A helical minibinder against the conjugal transfer protein TrbA

The target is TrbA from Pasteurellaceae, possibly just one domain of it: MPYQELIACNVYAIMQSKNISQNALASKMGVSKSTLSLFMNCKTSPRLEFLSKLAFALDTPLSNLFLPQNLDKQAKYYYINLLANKDTTPETNKTTVIIDLTPEQIRKLQTII

The starting binder has 69 residues: MSEKKMRELDEEIRRIEEKYMERAAELAREYVSKISNPELARAAADLLVTLVLNMMEAHVAEVRKKAAQ

Structure prediction before any mutation:
């Protein structure tokens, strides 16, 4: 699935969950109705500034636009089942490291992740 | 500066943004599908997507800074 479709599907789900109409969303973002409609129909590749306005208008982190929003019955069942198996909780052993990265180092990190 | 140079800069930044957004979407899909714990899967995907988006912002800022010298 292209990233534009992923984001548009997630935005649609967030709008439904928050009961926000497409017209109201465009108004909050300060963009035209046609601009938002083109994005929702995957006719444009959204720019970072557009996505930032979108996340802010939806009162949600920008990263949330990329994450699955719909919980069908199968996902809810799986979630409940995993809570029952939480015995393998993540380790709490953590260390904070602060590192300045060059663009080259960032590029190398992208290839590992 | 010139309109042509500004259009070329904007096009370069757009291509950078698209690459990072594609990678963020890939990571979100990959980690959600690989980790059986949905809460853990979502947290891991959120962390990785956030990291990629921060890298995108830093890369775009650097390109803009060089163009503005």
């Amino acid at each position: 699935m292209p990233y534009q479709e992923l984001i548009a599907c997630n935005v649609y789900a967030i709008m439904q969950s928050k009961n926000i109409s497409q017209n109201a969303l465009a108004s909050k973002m300060g963009v035209s109705k046609s601009t938002l409609s083109l994005f929702m129909n995957c006719k444009t590749s959204p720019r970072l500034e557009f996505l930032s306005k979108l996340a802010f208008a939806l009162d949600t982190p920008l990263s949330n636009l990329f994450l699955p929003q719909n919980l069908d019955k199968q996902a809810k069942y799986y979630y409940i089942n995993l809570l029952a198996n939480k015995d393998t909780t993540p380790e709490t052993n953590k260390t904070t490291v602060i590192i300045d990265l060059t663009p080259e180092q960032i590029r190398k990190l992208q290839t590992i992740i | 500066m010139s309109e042509k140079k500004m259009r070329e800069l904007d096009e370069e930044i757009r291509r950078i943004e698209e690459k990072y957004m594609e990678r963020a979407a890939e990571l979100a899909r990959e980690y959600v599908s690989k980790i059986s714990n949905p809460e853990l899967a979502r947290a891991a995907a959120d962390l990785l997507v956030t990291l990629v988006l921060n890298m995108m912002e830093a890369h775009v800022a650097e390109v803009r800074k060089k163009a503005a010298q």

The site combines a hydrophobic patch, formed by the target's Tyr3, Leu48, Leu51, Leu62 and Phe66, with a loop carrying Arg47 on one side and Ser63, Asn64 and Leu67 on another. The binder's first helix runs past Arg47 and Tyr3, while its second lies along the stretch from Leu62 to Pro68. All structures and effects on binding here are predictions, plausible guesses rather than measurements. Each mutant is compared with the baseline, the best design up to that point.

We begin with Arg14→Gln in the binder's first helix, where the arginine lies against the target's Arg47. The mutant ranks better and becomes the baseline. Glutamine keeps that contact, and the pose adjusts so that the binder's Leu47 reaches the target's Lys108. The likely benefit is the removal of a positive charge from beside another.

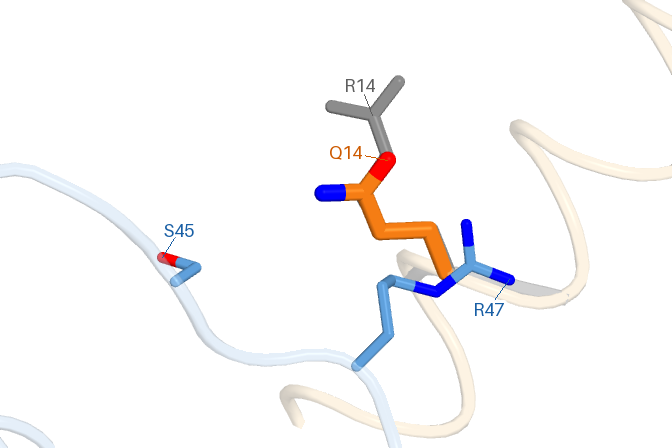
Arg14→Gln near the target's Ser45 and Arg47, with the old side chain in gray, the new one in orange and target residues in blue. Here and below, any dashes link polar atoms that lie close in one sampled model; a bond that most other predictions lack is treated as absent in the text.

Met21→Val changes a residue that sits among the target's Tyr3, Leu48, Leu51 and Phe66. It ranks far worse. No reliable pose emerges, so there are no new contacts to read, but a short, branched valine probably cannot reach across the patch as methionine does.

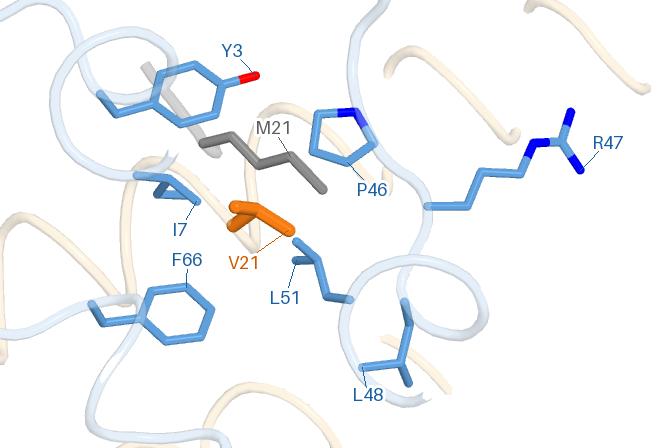
Met21→Val with the target's Tyr3, Leu48, Leu51 and Phe66 among the surrounding residues.

In the second helix, Arg42→Ala replaces a side chain that hydrogen bonds to the target's Asn64 and the Pro68 backbone and rests on Leu67. The result ranks worse. Alanine makes no lasting contact, and the binder moves, its Leu47 leaving the target's Lys108 and Leu109. Arginine's length and hydrogen bond donors seem to secure this edge of the site.

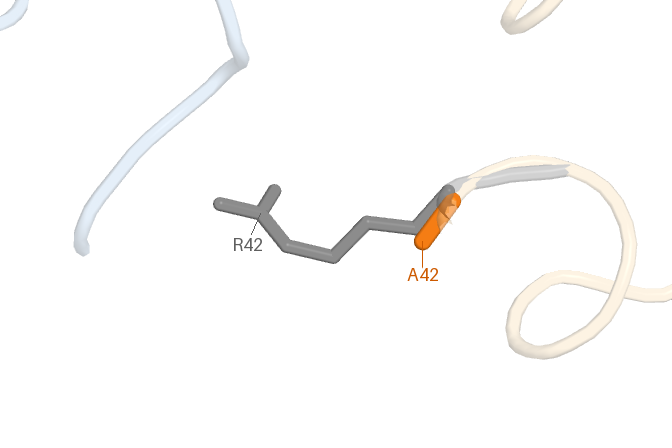
Arg42→Ala, with no target residue near enough to be drawn.

Next is Glu17→Asn. The binder's glutamate forms a salt bridge with the target's Arg47, hydrogen bonds to the Leu48 backbone and lies against Leu48. This mutant ranks far worse, and the binder cannot be placed with confidence. Asparagine is shorter, uncharged and a poor helix former, so it may forfeit the polar interactions while offering little packing in return.

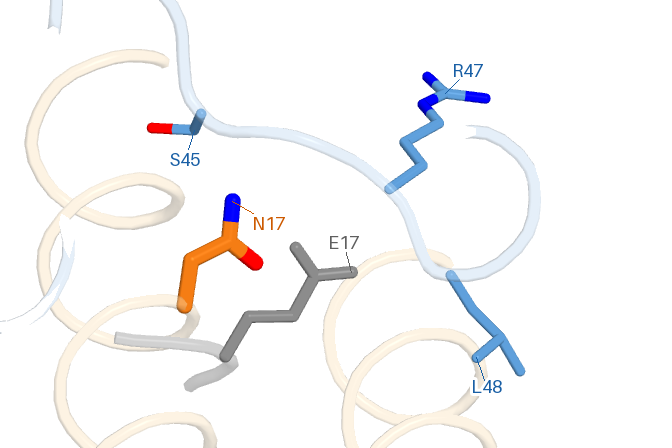
Glu17→Asn beside the target's Ser45, Arg47 and Leu48.

Glu17→Ala tests the same link to the target's Arg47 and Leu48 with a methyl group. It ranks worse, though not as badly as asparagine. Alanine still touches Leu48, but the salt bridge and hydrogen bond are gone, and in the altered pose the binder's Asp10 also loses Arg47. A new salt bridge from binder Arg64 to target Glu49 evidently does not compensate. Alanine's preference for helices may explain the milder penalty.

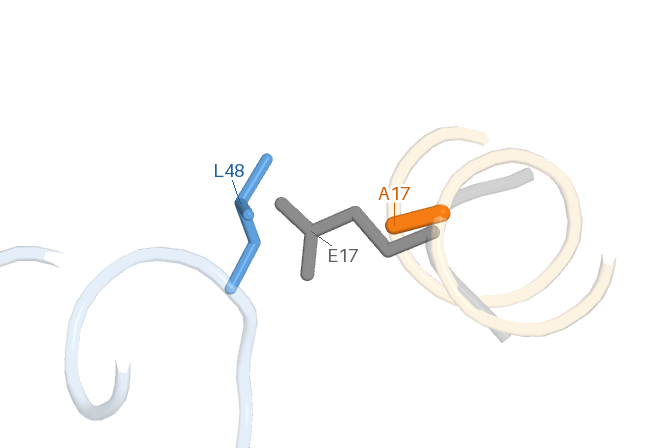
Glu17→Ala next to the target's Leu48.

Asp46→Val alters a second-helix residue that hydrogen bonds to the target's Ser63 and contacts Leu67. The substitution ranks worse. Valine retains Leu67 but has nothing to offer the serine hydroxyl, and the binder shifts away from the target's Lys108. The hydrogen bond is apparently worth more here than added hydrophobic surface.

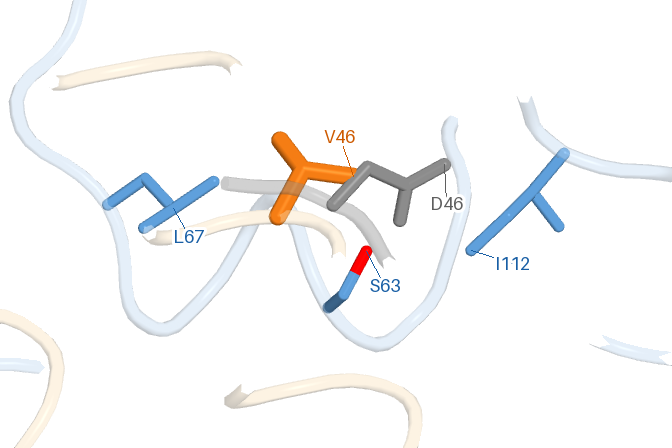
Asp46→Val with the target's Ser63, Leu67 and Ile112.

Gln14→Ala trims the binder's glutamine, which rests on the target's Arg47. The ranking is essentially unchanged, and glutamine stays. Even alanine touches Arg47 once the pose adjusts. This supports the idea that the earlier gain came from removing arginine, with the amide itself contributing little.

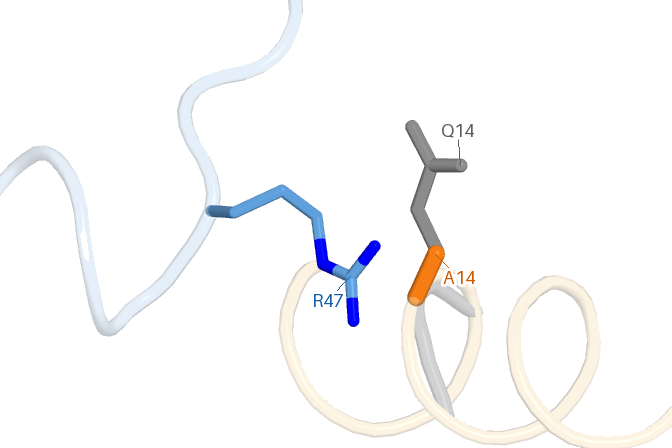
Gln14→Ala beside the target's Arg47.

With Glu17→Phe, an aromatic ring takes the place of the carboxylate that holds the target's Arg47 and Leu48 backbone. The mutant ranks about level with the baseline, which keeps its glutamate. The ring spreads over the target's Pro46, Arg47, Leu48 and Leu51, while the binder's Gln14 finds the Pro46 backbone and its Asp10 loses Arg47. Broad packing can seemingly stand in for the polar interactions, an option that alanine and asparagine are too small to provide.

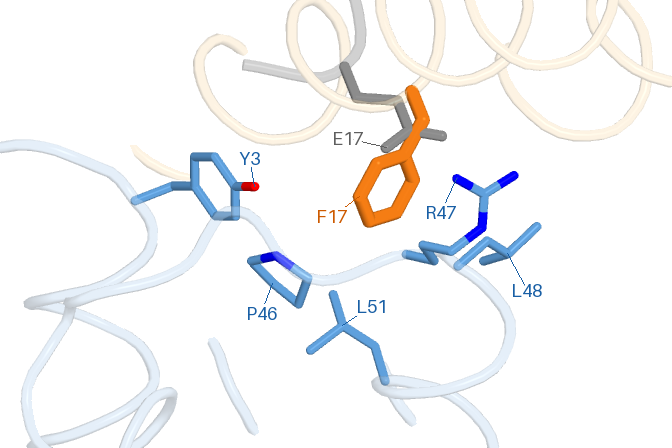
Glu17→Phe among the target's Tyr3, Pro46, Arg47, Leu48 and Leu51.

Ala25→Glu puts a longer, charged side chain where the binder's alanine meets the target's Tyr3. This ranks worse. Glutamate reaches Pro2 and Leu6 as well, but the binder is displaced and loses contacts with the target's Ser45 and Lys108. The extra contact probably comes at the cost of a carboxylate without a partner in largely nonpolar surroundings.

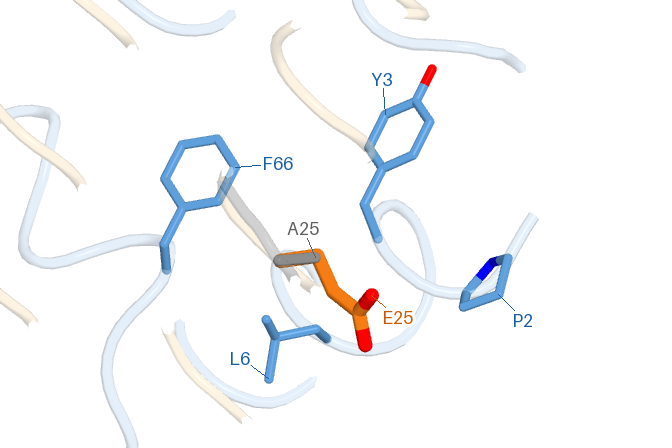
Ala25→Glu near the target's Pro2, Tyr3, Leu6 and Phe66.

Asn54→Thr concerns a second-helix residue that only grazes the target's Gln105. There is no real change in rank, and the substitution is not kept. Threonine has no consistent partner, suggesting a peripheral position. The binder's Leu47 also slips off the target's Lys108 and Leu109 at no apparent cost, so those contacts are unlikely to explain the earlier outcomes.

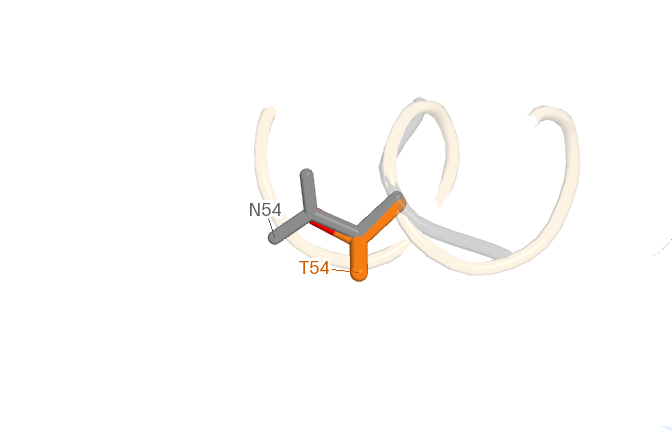
Asn54→Thr, which has no target residue close enough to show.

Glu18→Arg reverses the charge of a first-helix residue lying against the target's Ser45. The mutant ranks worse. In a shifted pose, the arginine lies on Tyr3 instead. The contacts give no clear cause, although a positive charge near the Arg47 loop may be unwelcome, as it seemed to be at binder position 14.

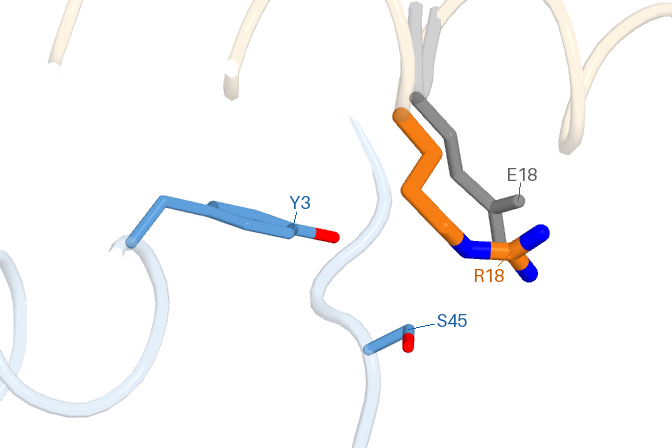
Glu18→Arg with the target's Tyr3 and Ser45.

One turn along, Glu22→Gln swaps acid for amide in a side chain that contacts the target's Tyr3. It ranks better and is carried forward with Gln14. Glutamine keeps Tyr3, adds Pro2 and hydrogen bonds to the Tyr3 backbone, while the binder's Ala25 now touches the target's Leu6. A neutral amide can both donate and accept hydrogen bonds and is cheaper to bury, which plausibly suits the exposed backbone of the target's N-terminus.

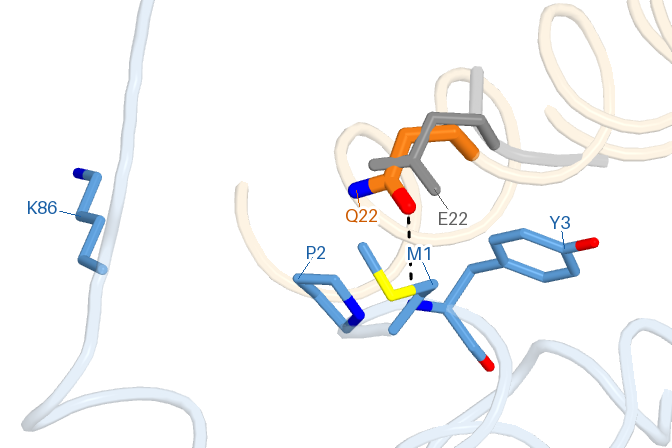
Glu22→Gln beside the target's Met1, Pro2 and Tyr3.

On this baseline, Ala25→Asp replaces the methyl group nestled against the target's Tyr3 and Leu6. The mutant ranks far worse. Aspartate touches the same residues, but the pose moves and the binder's Gln22 loses its hydrogen bond to the Tyr3 backbone. As with glutamate, a charge against a nonpolar surface is the likely problem, perhaps aggravated by aspartate's short reach and low helix propensity.

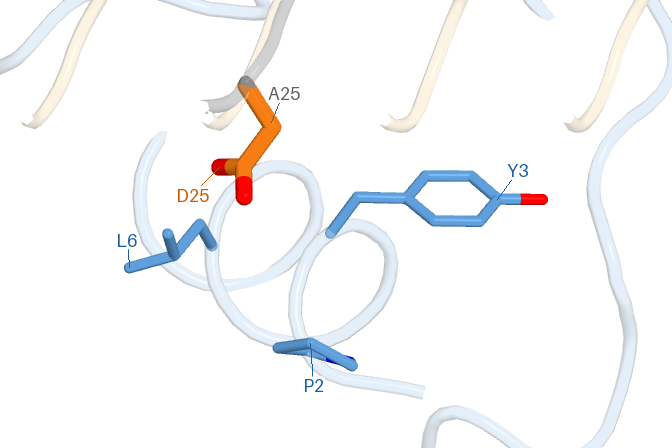
Ala25→Asp near the target's Pro2, Tyr3 and Leu6.

Met21→Phe returns to the binder residue surrounded by the target's Tyr3, Leu48, Leu51 and Phe66. This one ranks better, and Phe21 joins the baseline. With some adjustment of the pose, the ring keeps all those partners and also meets Arg47. A large, flat side chain probably fills the patch more completely than methionine and suits the aromatic Tyr3 and Phe66.

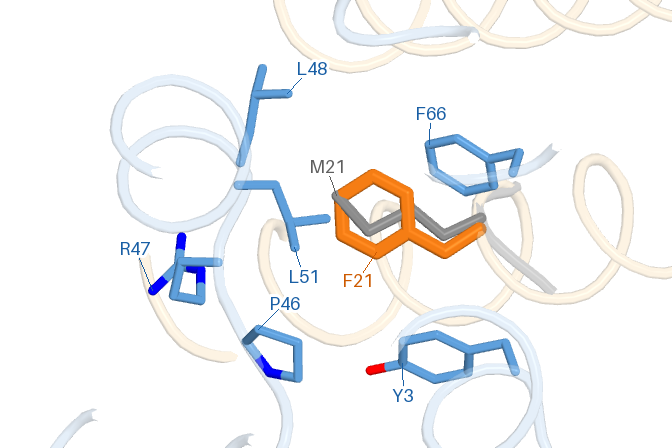
Met21→Phe among the target's Tyr3, Arg47, Leu48, Leu51 and Phe66.

Phe21→Leu exchanges that ring, which spans from the target's Arg47 and Leu48 to Tyr3, Leu51 and Phe66, for an aliphatic side chain. It ranks far worse. Leucine holds on to Tyr3, Leu51 and Phe66 but misses Arg47 and Leu48, and the binder repositions. Hydrophobicity alone appears insufficient, since both methionine and phenylalanine have the length to reach Leu48.

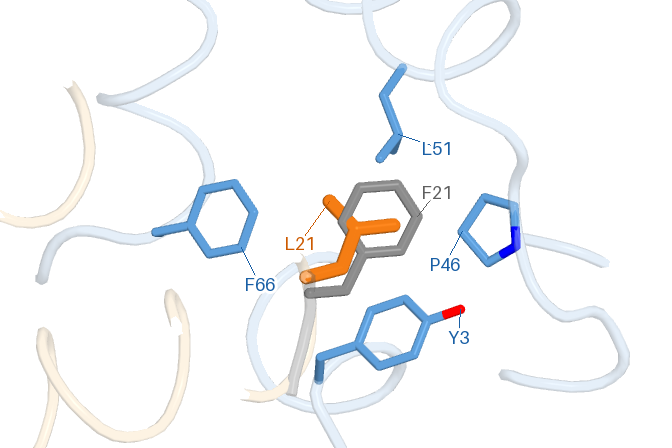
Phe21→Leu with the target's Tyr3, Pro46, Leu51 and Phe66.

Ile13→Thr introduces a hydroxyl where the binder's isoleucine just brushes the target's Arg47. The two designs rank about the same, so isoleucine remains. Threonine hydrogen bonds to Arg47, but the binder's Arg64 also comes close to that positive charge. These effects may cancel, or an exposed hydrogen bond may simply add little.

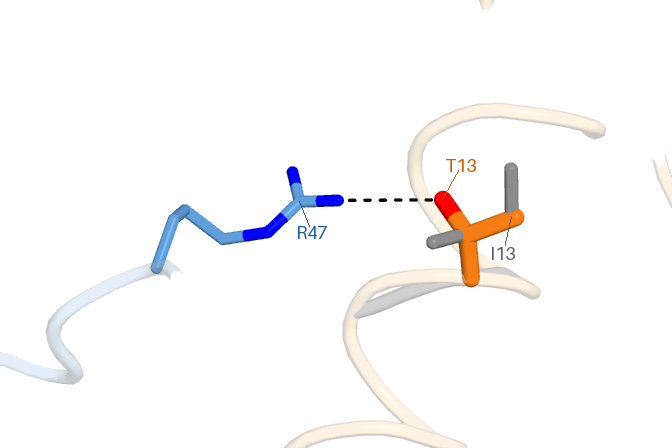
Ile13→Thr next to the target's Arg47.

Arg29→Leu changes a first-helix residue that is by now only in glancing contact with the target's Met1, Leu6 and Pro68. The rank hardly moves, and the baseline stands. Leucine settles on Met1 and Leu6, but the shifted pose takes the binder's Gln22 off Pro2 and its Ala25 off Leu6. It looks like an even exchange of packing.

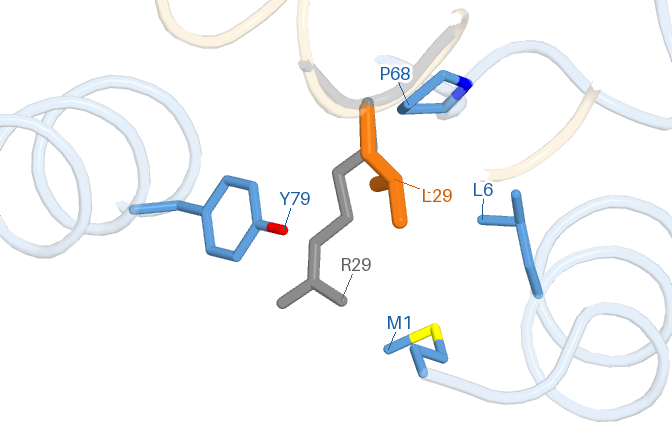
Arg29→Leu near the target's Met1, Leu6, Pro68 and Tyr79.

Phe21→Ile places a β-branched side chain where the binder's ring covers the target's Tyr3, Arg47, Leu48, Leu51 and Phe66. The mutant ranks far worse. Like leucine, isoleucine loses Arg47 and Leu48, and here the shift also breaks the hydrogen bonds from the binder's Gln22 to the target's Met1 and Tyr3 backbone. Taken with valine, this points to reach and shape as the requirements at this position.

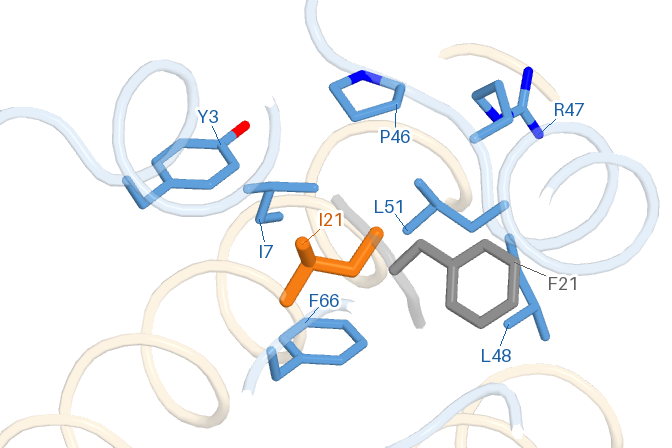
Phe21→Ile with the target's Tyr3, Arg47, Leu48, Leu51 and Phe66 among the residues drawn.

The best design overall is Arg14→Gln/Met21→Phe/Glu22→Gln, which ranks far better than the start and has a confidently predicted interface.

Its sequence is: MSEKKMRELDEEIQRIEEKYFQRAAELAREYVSKISNPELARAAADLLVTLVLNMMEAHVAEVRKKAAQ

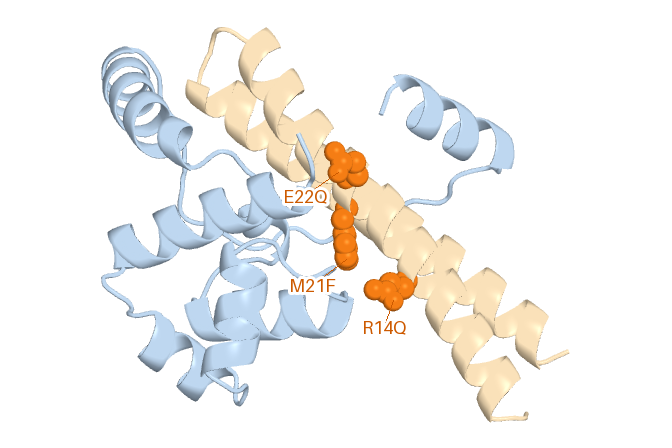
The final complex, with the target in pale blue, the binder in pale orange and the side chains that differ from the start as orange spheres.

For this target, the predictions favor a long hydrophobic side chain at binder position 21, spanning the target's Tyr3, Leu48, Leu51 and Phe66. Phenylalanine does best and methionine serves, while valine, leucine and isoleucine should be avoided. Toward the target's N-terminus, they favor glutamine at binder position 22 for backbone hydrogen bonding, and alanine over either acid at 25.

Around the target's Arg47 and Leu48, binder position 17 needs substantial contact, through either glutamate's polar interactions or phenylalanine's packing, with smaller residues disfavored. Position 14 does well with a neutral residue, and arginine is best avoided both there and at 18. On the second helix, the predictions favor keeping Arg42 and Asp46 for their hydrogen bonds to the target's Asn64 and Ser63. The binder's Val49, Leu53 and Met56 also cover the hydrophobic patch, but are untested. Positions 13, 29 and 54 tolerate the substitutions tried, and an added contact at the margins does not by itself improve predicted binding.